The target is an HTH cro/C1-type domain-containing protein from Gluconobacter: MPNLTKIIARNVKALRLERDLTISIFAAKAFLSEELVSEIEEGIHRPTPEELLQISEAFQISPSRLLSDH

The starting antibody Fv, numbered sequentially along each chain: VH: QVQLVQSGGGVVQPRRSLRLSCAASGFTFSDDPMHWVRQAPGKGLEWVAVIGLMGLNKYYADSVKGRFTVSRDNSKNTLYLQMNSLRAEDTSVYYCARLLVAEVTDSSAGMYSDTWGQGTLVTVSS VL: QPVLTQPPSASGSPGQRVTISCSGSSSNIGKSYINWYQQLPGTAPKLLIYSNNKRPSGVPDRFSGSKSGTSASLAISGLQSEDEAVYYCAARDPNRKGHFVFGGGTKLTVL

Structure prediction before any mutation:
């Protein structure tokens, strides 16, 4: 996977927008800061394994869905 | 009507275990985080534990960490608190409550508990 | 761990306005949204104010909340005997994921 940080960034943003969630609502449900979510979606911050679990739980998906480039 | 109905309390001896239940109805249970809050007799409210939407992310007050486990079964619309190694200071009324999230500004959101269960008394005494 | 400090008691006569304070530090109240809960004797807490100053449906507009700096305040105007209760402020802990904190509670007596 050539650029996992960018793959995650695109998936997080796409999943959030698909669910009609603002960054602030999504971040609260994931127990993350809005700044961190914004940095993830911008491809600036690569989520840790714990952060991936928080994100996937808030989307109610498998963590592996965040790593897929399809 | 949004409702949380609790069960599972009682009198137990120290070092024993007890499981509390909180049955939800009137809303999509899996959409909201849940938490437990307790109140010792004559005392104020103390936050105990919170659980995420799928029961994967859990956080605990220092006073119960390692002894209490929060869980949820979304197929049964039920929240649980497993209390192990109980101590006299755990004697309290235990409340379950849901957490709602609402935007405050276009870049911020707050969390609050709009619905509470009726409370379940747990008494730990020799 | 952060502390939200409330006066232990407050009082007022019917028809008066009373305020209840909730004080913290810049690391908690300054970064957090304050909720207020009313607990009538022998009952579960009830949401009164959320996100500093918002009222849920069914809460009369004589209840209001505000926040400034490191202090939050609940105001009750037109005080009624049924307002006799304990009032708690509460917030997320901005420094610990998923943690919440309650103030010590203020027992309001209606004279």
């Amino acid at each position: 996977m050539p650029n996992l940080t960018k793959i995650i960034a695109r998936n997080v943003k796409a999943l959030r927008l698909e669910r009609d969630l603002t960054i602030s609502i999504f971040a609260a449900k994931a127990f993350l800061s809005e700044e961190l979510v914004s940095e993830i979606e911008e491809g600036i911050h690569r989520p840790t394994p714990e952060e991936l679990l928080q994100i996937s739980e808030a989307f109610q998906i498998s963590p592996s869905r965040l790593l897929s480039d399809h | 009507q949004v409702q949380l109905v609790q069960s599972g309390g009682g009198v137990v001896q120290p070092r024993r275990s007890l499981r509390l239940s909180c049955a939800a109805s009137g809303f999509t249970f899996s959409d909201d985080p849940m938490h437990w809050v307790r109140q010792a007799p004559g005392k104020g409210l103390e936050w105990v534990a919170v659980i995420g939407l799928m029961g994967l992310n859990k956080y605990y007050a220092d006073s119960v960490k390692g002894r209490f486990t929060v869980s949820r079964d979304n197929s049964k619309n039920t929240l649980y608190l497993q209390m192990n190694s109980l101590r006299a200071e755990d004697t309290s009324v235990y409340y379950c409550a849901r957490l709602l999230v609402a935007e405050v500004t276009d870049s911020s959101a707050g969390m609050y508990s709009d619905t509470w269960g009726q409370g379940t008394l747990v008494t730990v005494s020799s | 761990q952060p502390v939200l400090t409330q006066p232990p008691s407050a009082s007022g006569s019917p028809g008066q306005r009373v305020t209840i304070s909730c004080s913290g530090s810049s690391s908690n109240i300054g970064k957090s949204y304050i909720n207020w809960y009313q607990q009538l004797p022998g009952t579960a807490p009830k949401l009164l104010i959320y996100s500093n100053n918002k009222r849920p449906s069914g809460v009369p507009d004589r209840f209001s909340g505000s926040k400034s700096g490191t202090s939050a305040s609940l105001a009750i105007s037109g005080l009624q005997s049924e307002d006799e209760a304990v009032y708690y402020c509460a917030a997320r802990d901005p420094n610990r994921k998923g943690h919440f904190v309650f103030g010590g509670g203020t027992k309001l007596t209606v004279l």

All structures and effects on binding described here come from computation, not from experiment.

## Mutant 1

Heavy-chain L53P+Y59N replaces a leucine lying against target Ala58 and Gln60, and a tyrosine that touches target Phe31 and hydrogen-bonds to Gln54. With these swaps, the predicted hold on the target loosens.

Pro53 reaches only target Glu57, and Asn59 makes no lasting contact. Both side chains are probably too short to cover the vacated surface. The starting sequence remains the working design.

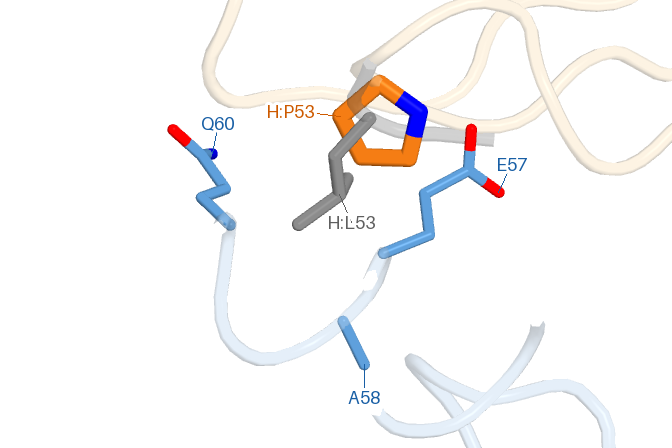
Heavy-chain L53P near target Glu57, Ala58 and Gln60, with the old side chain gray, the new one orange and target residues blue. Only one of the repeated predictions is pictured each time, with dashes for its possible hydrogen bonds; a bond that most other predictions lack is treated as absent in the text.

## Mutant 2

Heavy-chain N57R + light-chain G98E changes an asparagine hydrogen-bonded to target Leu53 and Glu57, and a glycine grazing target Phe31. Afterward, the computed affinity is lower.

Arg57 forms a salt bridge with target Glu50, but two of the asparagine's hydrogen bonds go, as do light-chain Lys97's bonds to Glu50 and Gln54. Glu98 sets a charge against the Phe31 ring, plausibly a further cost. Neither swap is kept.

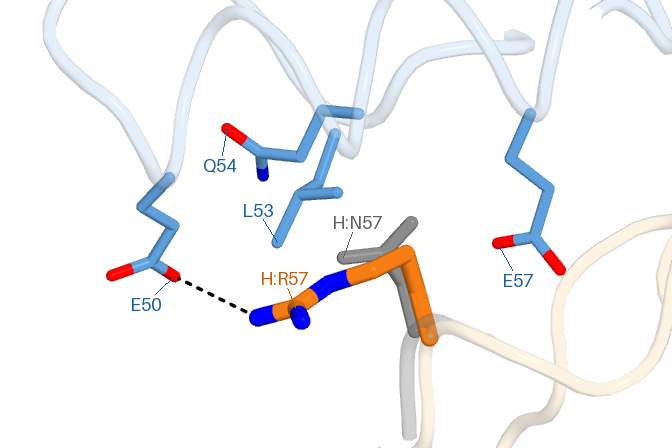
Heavy-chain N57R with target Glu50, Leu53, Gln54 and Glu57.

## Mutant 3

Heavy-chain N57T+Y59R revisits the asparagine beside target Leu53, Gln54 and Glu57, and the tyrosine on target Phe31 and Gln54. For binding, this presumably makes the mutant superior to the working design.

Thr57 retains hydrogen bonds to Glu57 and adds contact with Phe31. Arg59 takes over the salt bridge to target Glu50, while light-chain Lys97 moves to target Leu32 and Ser33. This division of labor may suit a surface where acids flank an aromatic ring. Both swaps carry forward.

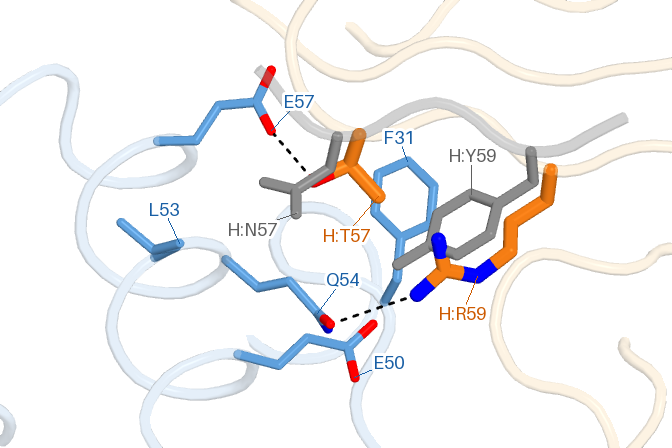
Heavy-chain N57T+Y59R with target Phe31, Glu50, Leu53, Gln54 and Glu57.

## Mutant 4

Heavy-chain P33Q+E103R replaces a proline resting on target Lys29 and Phe31, and a glutamate whose hydrogen bond to target Ser24 involves backbone. Given this pair, the model expects improved binding.

Gln33 still touches Phe31 and now hydrogen-bonds to the backbone of target Ala28 and Lys29, which proline, having no donor, cannot do. Arg103 only brushes target Ile25. The contacts point toward glutamine, though the swaps are not separated here. Both join the working design.

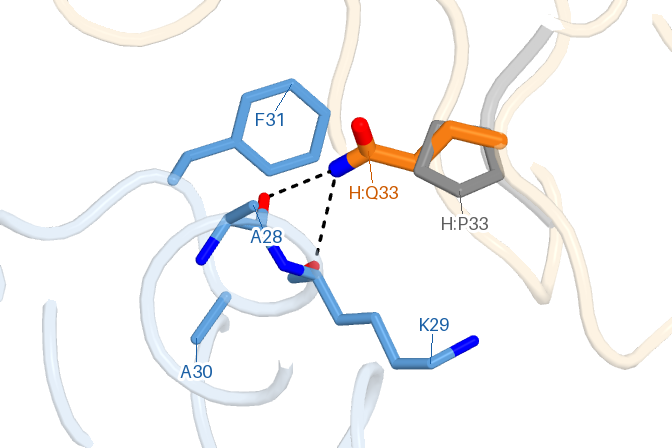
Heavy-chain P33Q with target Ala28, Lys29, Ala30 and Phe31.

## Mutant 5

Heavy-chain L53F+S107T alters the leucine that meets target Glu57, Ala58 and Gln60, and a serine without stable target contact. The model suggests that this leaves affinity far lower than before.

Phe53 extends to target Lys29, but heavy-chain Asp31 loses its backbone hydrogen bond to that residue, and heavy-chain Arg59 leaves target Phe31. Thr107 finds no steady partner. The ring may fit less well than leucine despite touching more. The mutant is dropped.

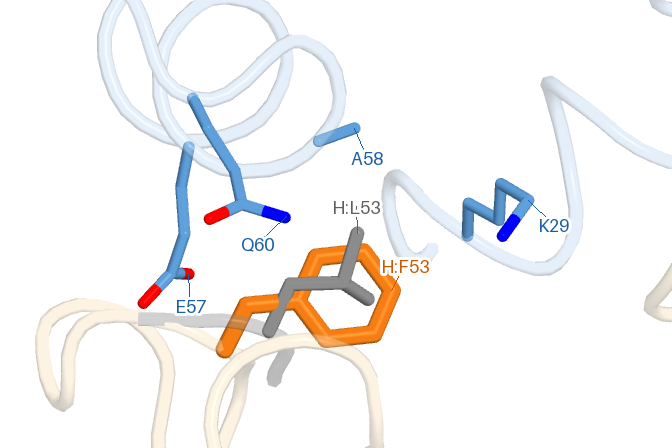
Heavy-chain L53F with target Lys29, Glu57, Ala58 and Gln60.

## Mutant 6

Heavy-chain G52D+T57A changes a glycine skimming target Phe31 and Glu57, and the threonine that touches the former and hydrogen-bonds to the latter. I'd call this a heavy loser for predicted binding.

No reliable bound structure emerges, so the new contacts are unknown. Aspartate could crowd the site and repel Glu57, while alanine lacks threonine's hydroxyl. Both are discarded.

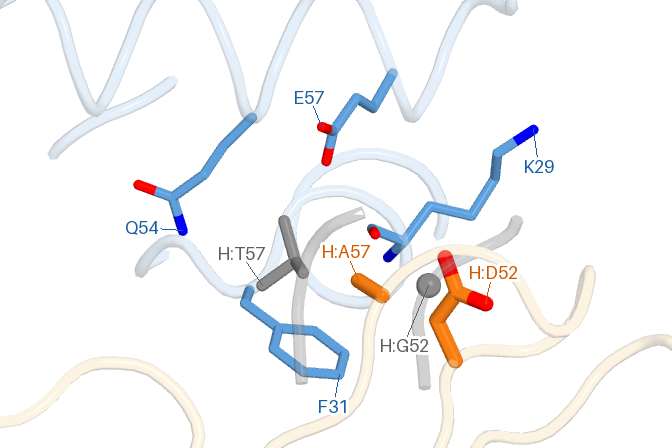
Heavy-chain G52D+T57A with target Lys29, Phe31, Gln54 and Glu57.

## Mutant 7

Heavy-chain S30Y+M54H replaces a serine with a backbone hydrogen bond to target Gln60, and a methionine lying across target Glu57 and Gln60. With these swaps, the modelled hold loosens sharply.

The model cannot place this binder with confidence. Rigid rings may fit poorly where a small residue and a flexible one sat, but no contacts are available to confirm it. The working design stands.

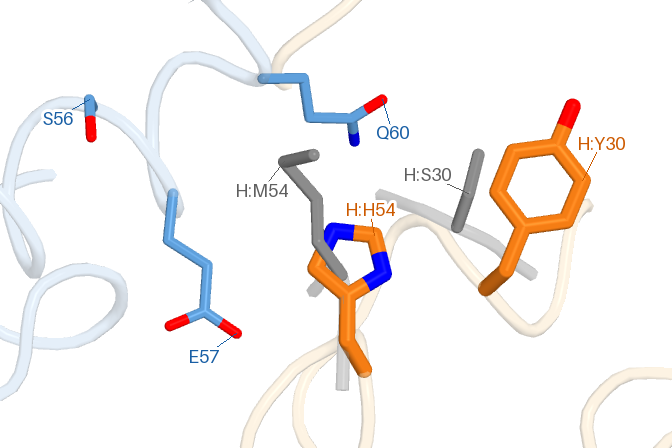
Heavy-chain S30Y+M54H with target Ser56, Glu57 and Gln60.

## Mutant 8

Heavy-chain A102V + light-chain K97L changes an alanine against target Ile25, and a lysine lying along target Phe31, Leu32 and Ser33. After this pair, the predicted affinity is higher.

Leu97 covers the same three residues, and Val102 hardly reaches Ile25. Nearby, heavy-chain Val101 settles onto target Ile25 and Ala28, and heavy-chain Thr57 onto target Gln54, although heavy-chain Asp31 loses its hydrogen bonds. Better neighboring packing may explain the gain. Both swaps are adopted.

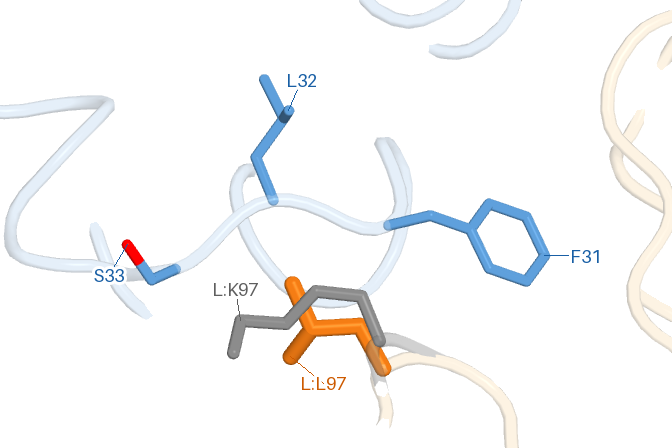
Light-chain K97L with target Phe31, Leu32 and Ser33.

## Mutant 9

Heavy-chain Q33P + light-chain L97K restores two starting residues, replacing the glutamine bonded to the backbone of target Ala28 and Lys29, and the leucine on target Phe31, Leu32 and Ser33. In binding terms, the mutant is presumably far inferior to the working design.

Pro33 keeps only Phe31, Lys97 misses Leu32, and heavy-chain Val101 leaves target Ile25 and Ala28. Losing glutamine's hydrogen bonds is a likely cause. Neither reversion is kept.

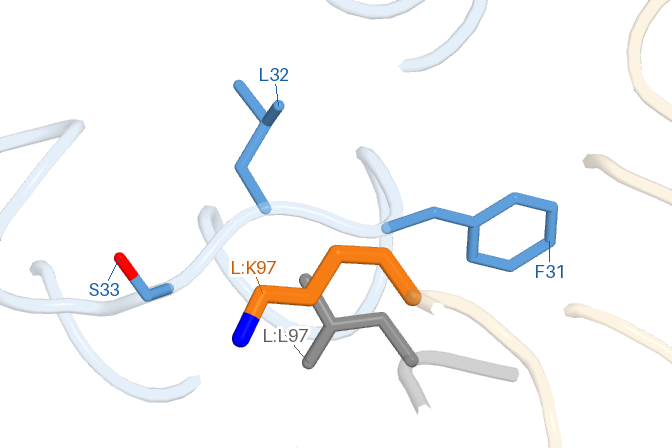
Light-chain L97K with target Phe31, Leu32 and Ser33.

## Mutant 10

Heavy-chain V50M+G55R alters a valine against target Phe31, and a glycine with a backbone hydrogen bond to target Glu57. Given these swaps, the model expects greatly diminished binding.

Met50 still meets Phe31, but Arg55 scarcely touches Glu57 despite its opposite charge. Heavy-chain Leu53 also loses its backbone bond to Glu57, suggesting that added bulk disturbs CDR-H2. The mutant is set aside.

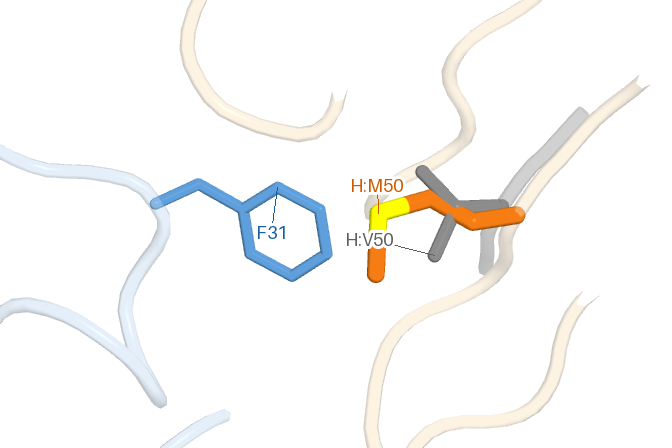
Heavy-chain V50M with target Phe31.

## Mutant 11

Heavy-chain I51Y+G52K changes two residues at the edge of target Phe31, the glycine also bordering target Glu57. The model suggests that this leaves affinity much lower than before.

No trustworthy complex is predicted. Position 52 has now fared badly with either charge, hinting at limited room, though each attempt includes a second swap. The working design is unchanged.

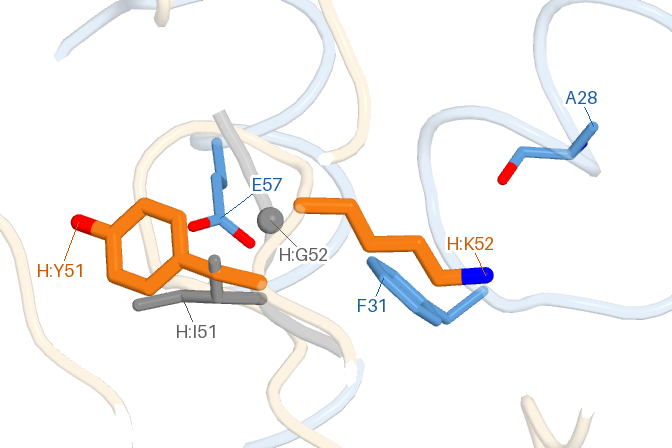
Heavy-chain I51Y+G52K, laid onto the earlier design's pose, with target Ala28, Phe31 and Glu57.

## Mutant 12

Heavy-chain I51V + light-chain L97V shortens an isoleucine just touching target Phe31, and the leucine along target Phe31, Leu32 and Ser33. I'd call this roughly neutral for predicted binding.

Both valines preserve the earlier contacts, so the extra carbon seems dispensable at each site. The working design keeps its isoleucine and leucine.

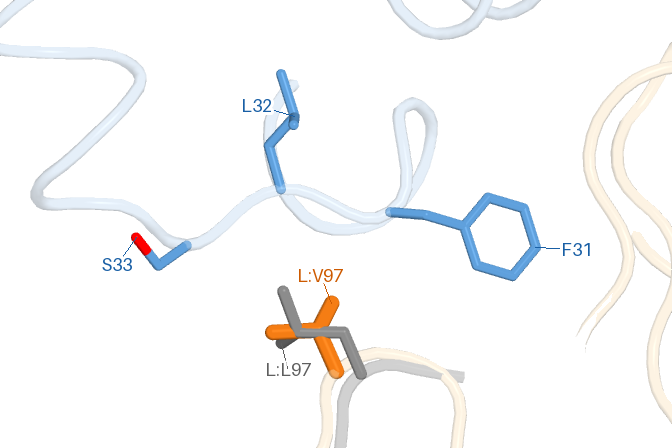
Light-chain L97V with target Phe31, Leu32 and Ser33.

## Mutant 13

Heavy-chain V101I+A109I enlarges a valine on target Ile25 and Ala28, and an alanine on target Ser24 and Ile25. With these swaps, the computed hold is about unchanged.

Ile101 shifts to target Ala28 and Lys29, while Ile109 keeps alanine's partners. Heavy-chain Arg59 loses its salt bridge, and heavy-chain Ser108 its bond to Ser24. Extra nonpolar surface may offset those losses. Neither swap is retained.

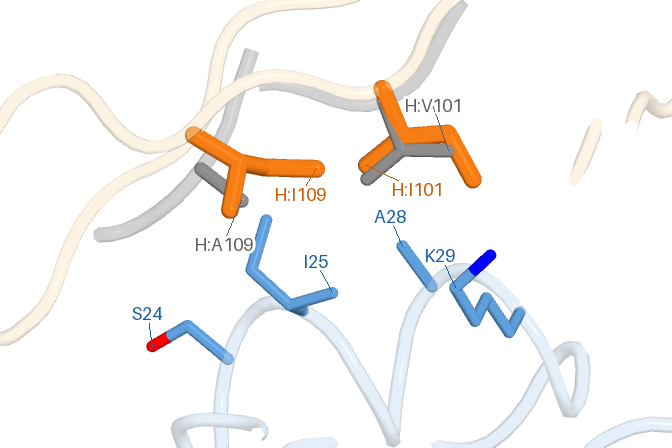
Heavy-chain V101I+A109I with target Ser24, Ile25, Ala28 and Lys29.

## Mutant 14

Heavy-chain G55A + light-chain L97K replaces the glycine bonded to target Glu57, and the leucine across target Phe31, Leu32 and Ser33. Afterward, the modelled affinity is about the same.

Ala55 preserves the backbone bond, and Lys97 covers all three residues, probably with its hydrocarbon stem. This tolerance implicates Q33P in mutant 9 and cautions against crediting K97L alone in mutant 8. The working design stays.

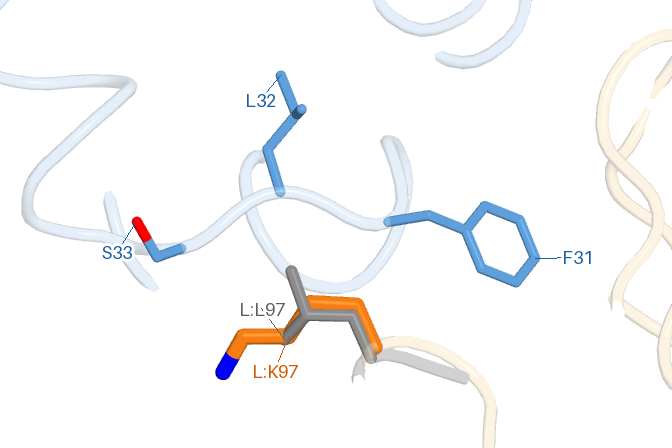
Light-chain L97K with target Phe31, Leu32 and Ser33.

## Mutant 15

Heavy-chain S30G+D106A trims residues that merely graze target Gln60 and Thr22, respectively. For binding, this presumably puts the mutant on par with the working design.

Both contacts stay marginal, and heavy-chain Asp31 regains a hydrogen bond to Gln60 without evident benefit. These peripheral side chains appear to contribute little. Neither swap carries forward.

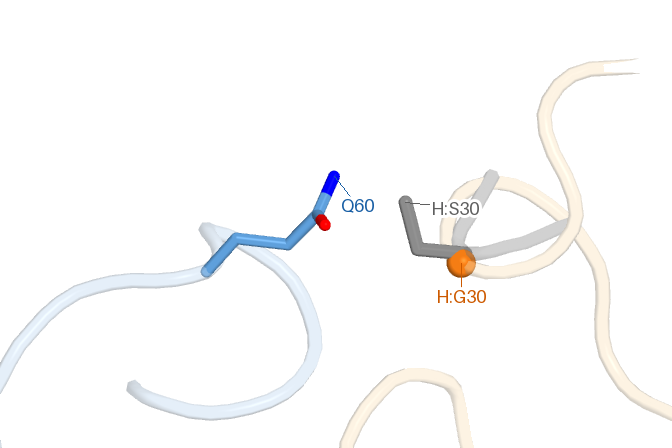
Heavy-chain S30G with target Gln60.

## Mutant 16

Heavy-chain G52I+L56F changes the glycine near target Phe31 and Glu57, and a leucine that lies against Glu57 and shares a backbone hydrogen bond with it. Given this pair, the model expects diminished binding.

Ile52 presses on both target residues and Phe56 keeps leucine's contacts, but heavy-chain Leu53 loses its backbone bond to Glu57. Bulk at 52 again seems to unsettle the loop. The mutant is not adopted.

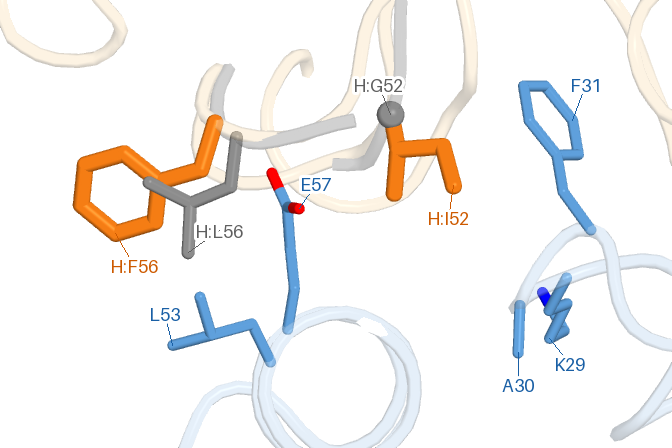
Heavy-chain G52I+L56F with target Lys29, Ala30, Phe31, Leu53 and Glu57.

## The resulting design

The best design is mutant 8, carrying heavy-chain P33Q+N57T+Y59R+A102V+E103R and light-chain K97L. It has a confidently modelled interface and is predicted to bind far better than the start.

Its sequence: VH: QVQLVQSGGGVVQPRRSLRLSCAASGFTFSDDQMHWVRQAPGKGLEWVAVIGLMGLTKRYADSVKGRFTVSRDNSKNTLYLQMNSLRAEDTSVYYCARLLVVRVTDSSAGMYSDTWGQGTLVTVSS VL: QPVLTQPPSASGSPGQRVTISCSGSSSNIGKSYINWYQQLPGTAPKLLIYSNNKRPSGVPDRFSGSKSGTSASLAISGLQSEDEAVYYCAARDPNRLGHFVFGGGTKLTVL

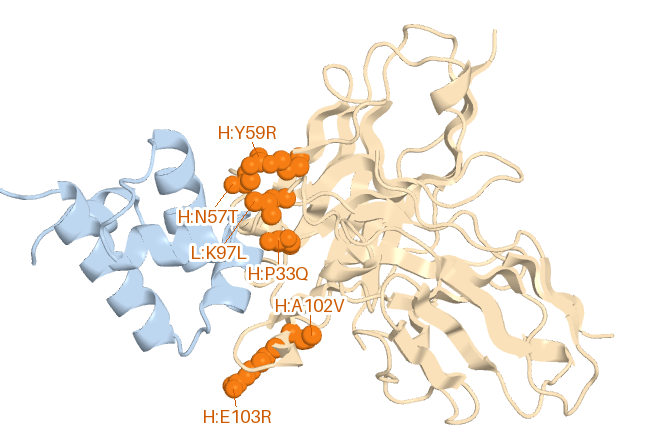
The final complex, target pale blue and binder pale orange, with side chains that differ from the start as orange spheres.

## What the target wants

The predictions favor a binder that surrounds target Phe31 and holds target Glu57 through backbone hydrogen bonds from heavy-chain residues 53 to 57. In the heavy chain, they favor glutamine at 33 to bond to the target's Ala28 and Lys29 backbone, leucine at 53, and threonine at 57 paired with arginine at 59, facing target Glu50. Small or medium aliphatic residues at heavy-chain 101 and 109 suit the helix bearing target Ser24, Ile25 and Ala28. Light-chain 97 needs to cover target Phe31 to Ser33, and leucine, valine or lysine appears adequate.

Although the evidence comes from paired swaps, the predictions favor keeping heavy-chain 52 as glycine and 55 small. They disfavor proline at heavy-chain 33 or 53, and added bulk or rings in CDR-H2, even where these create new contacts.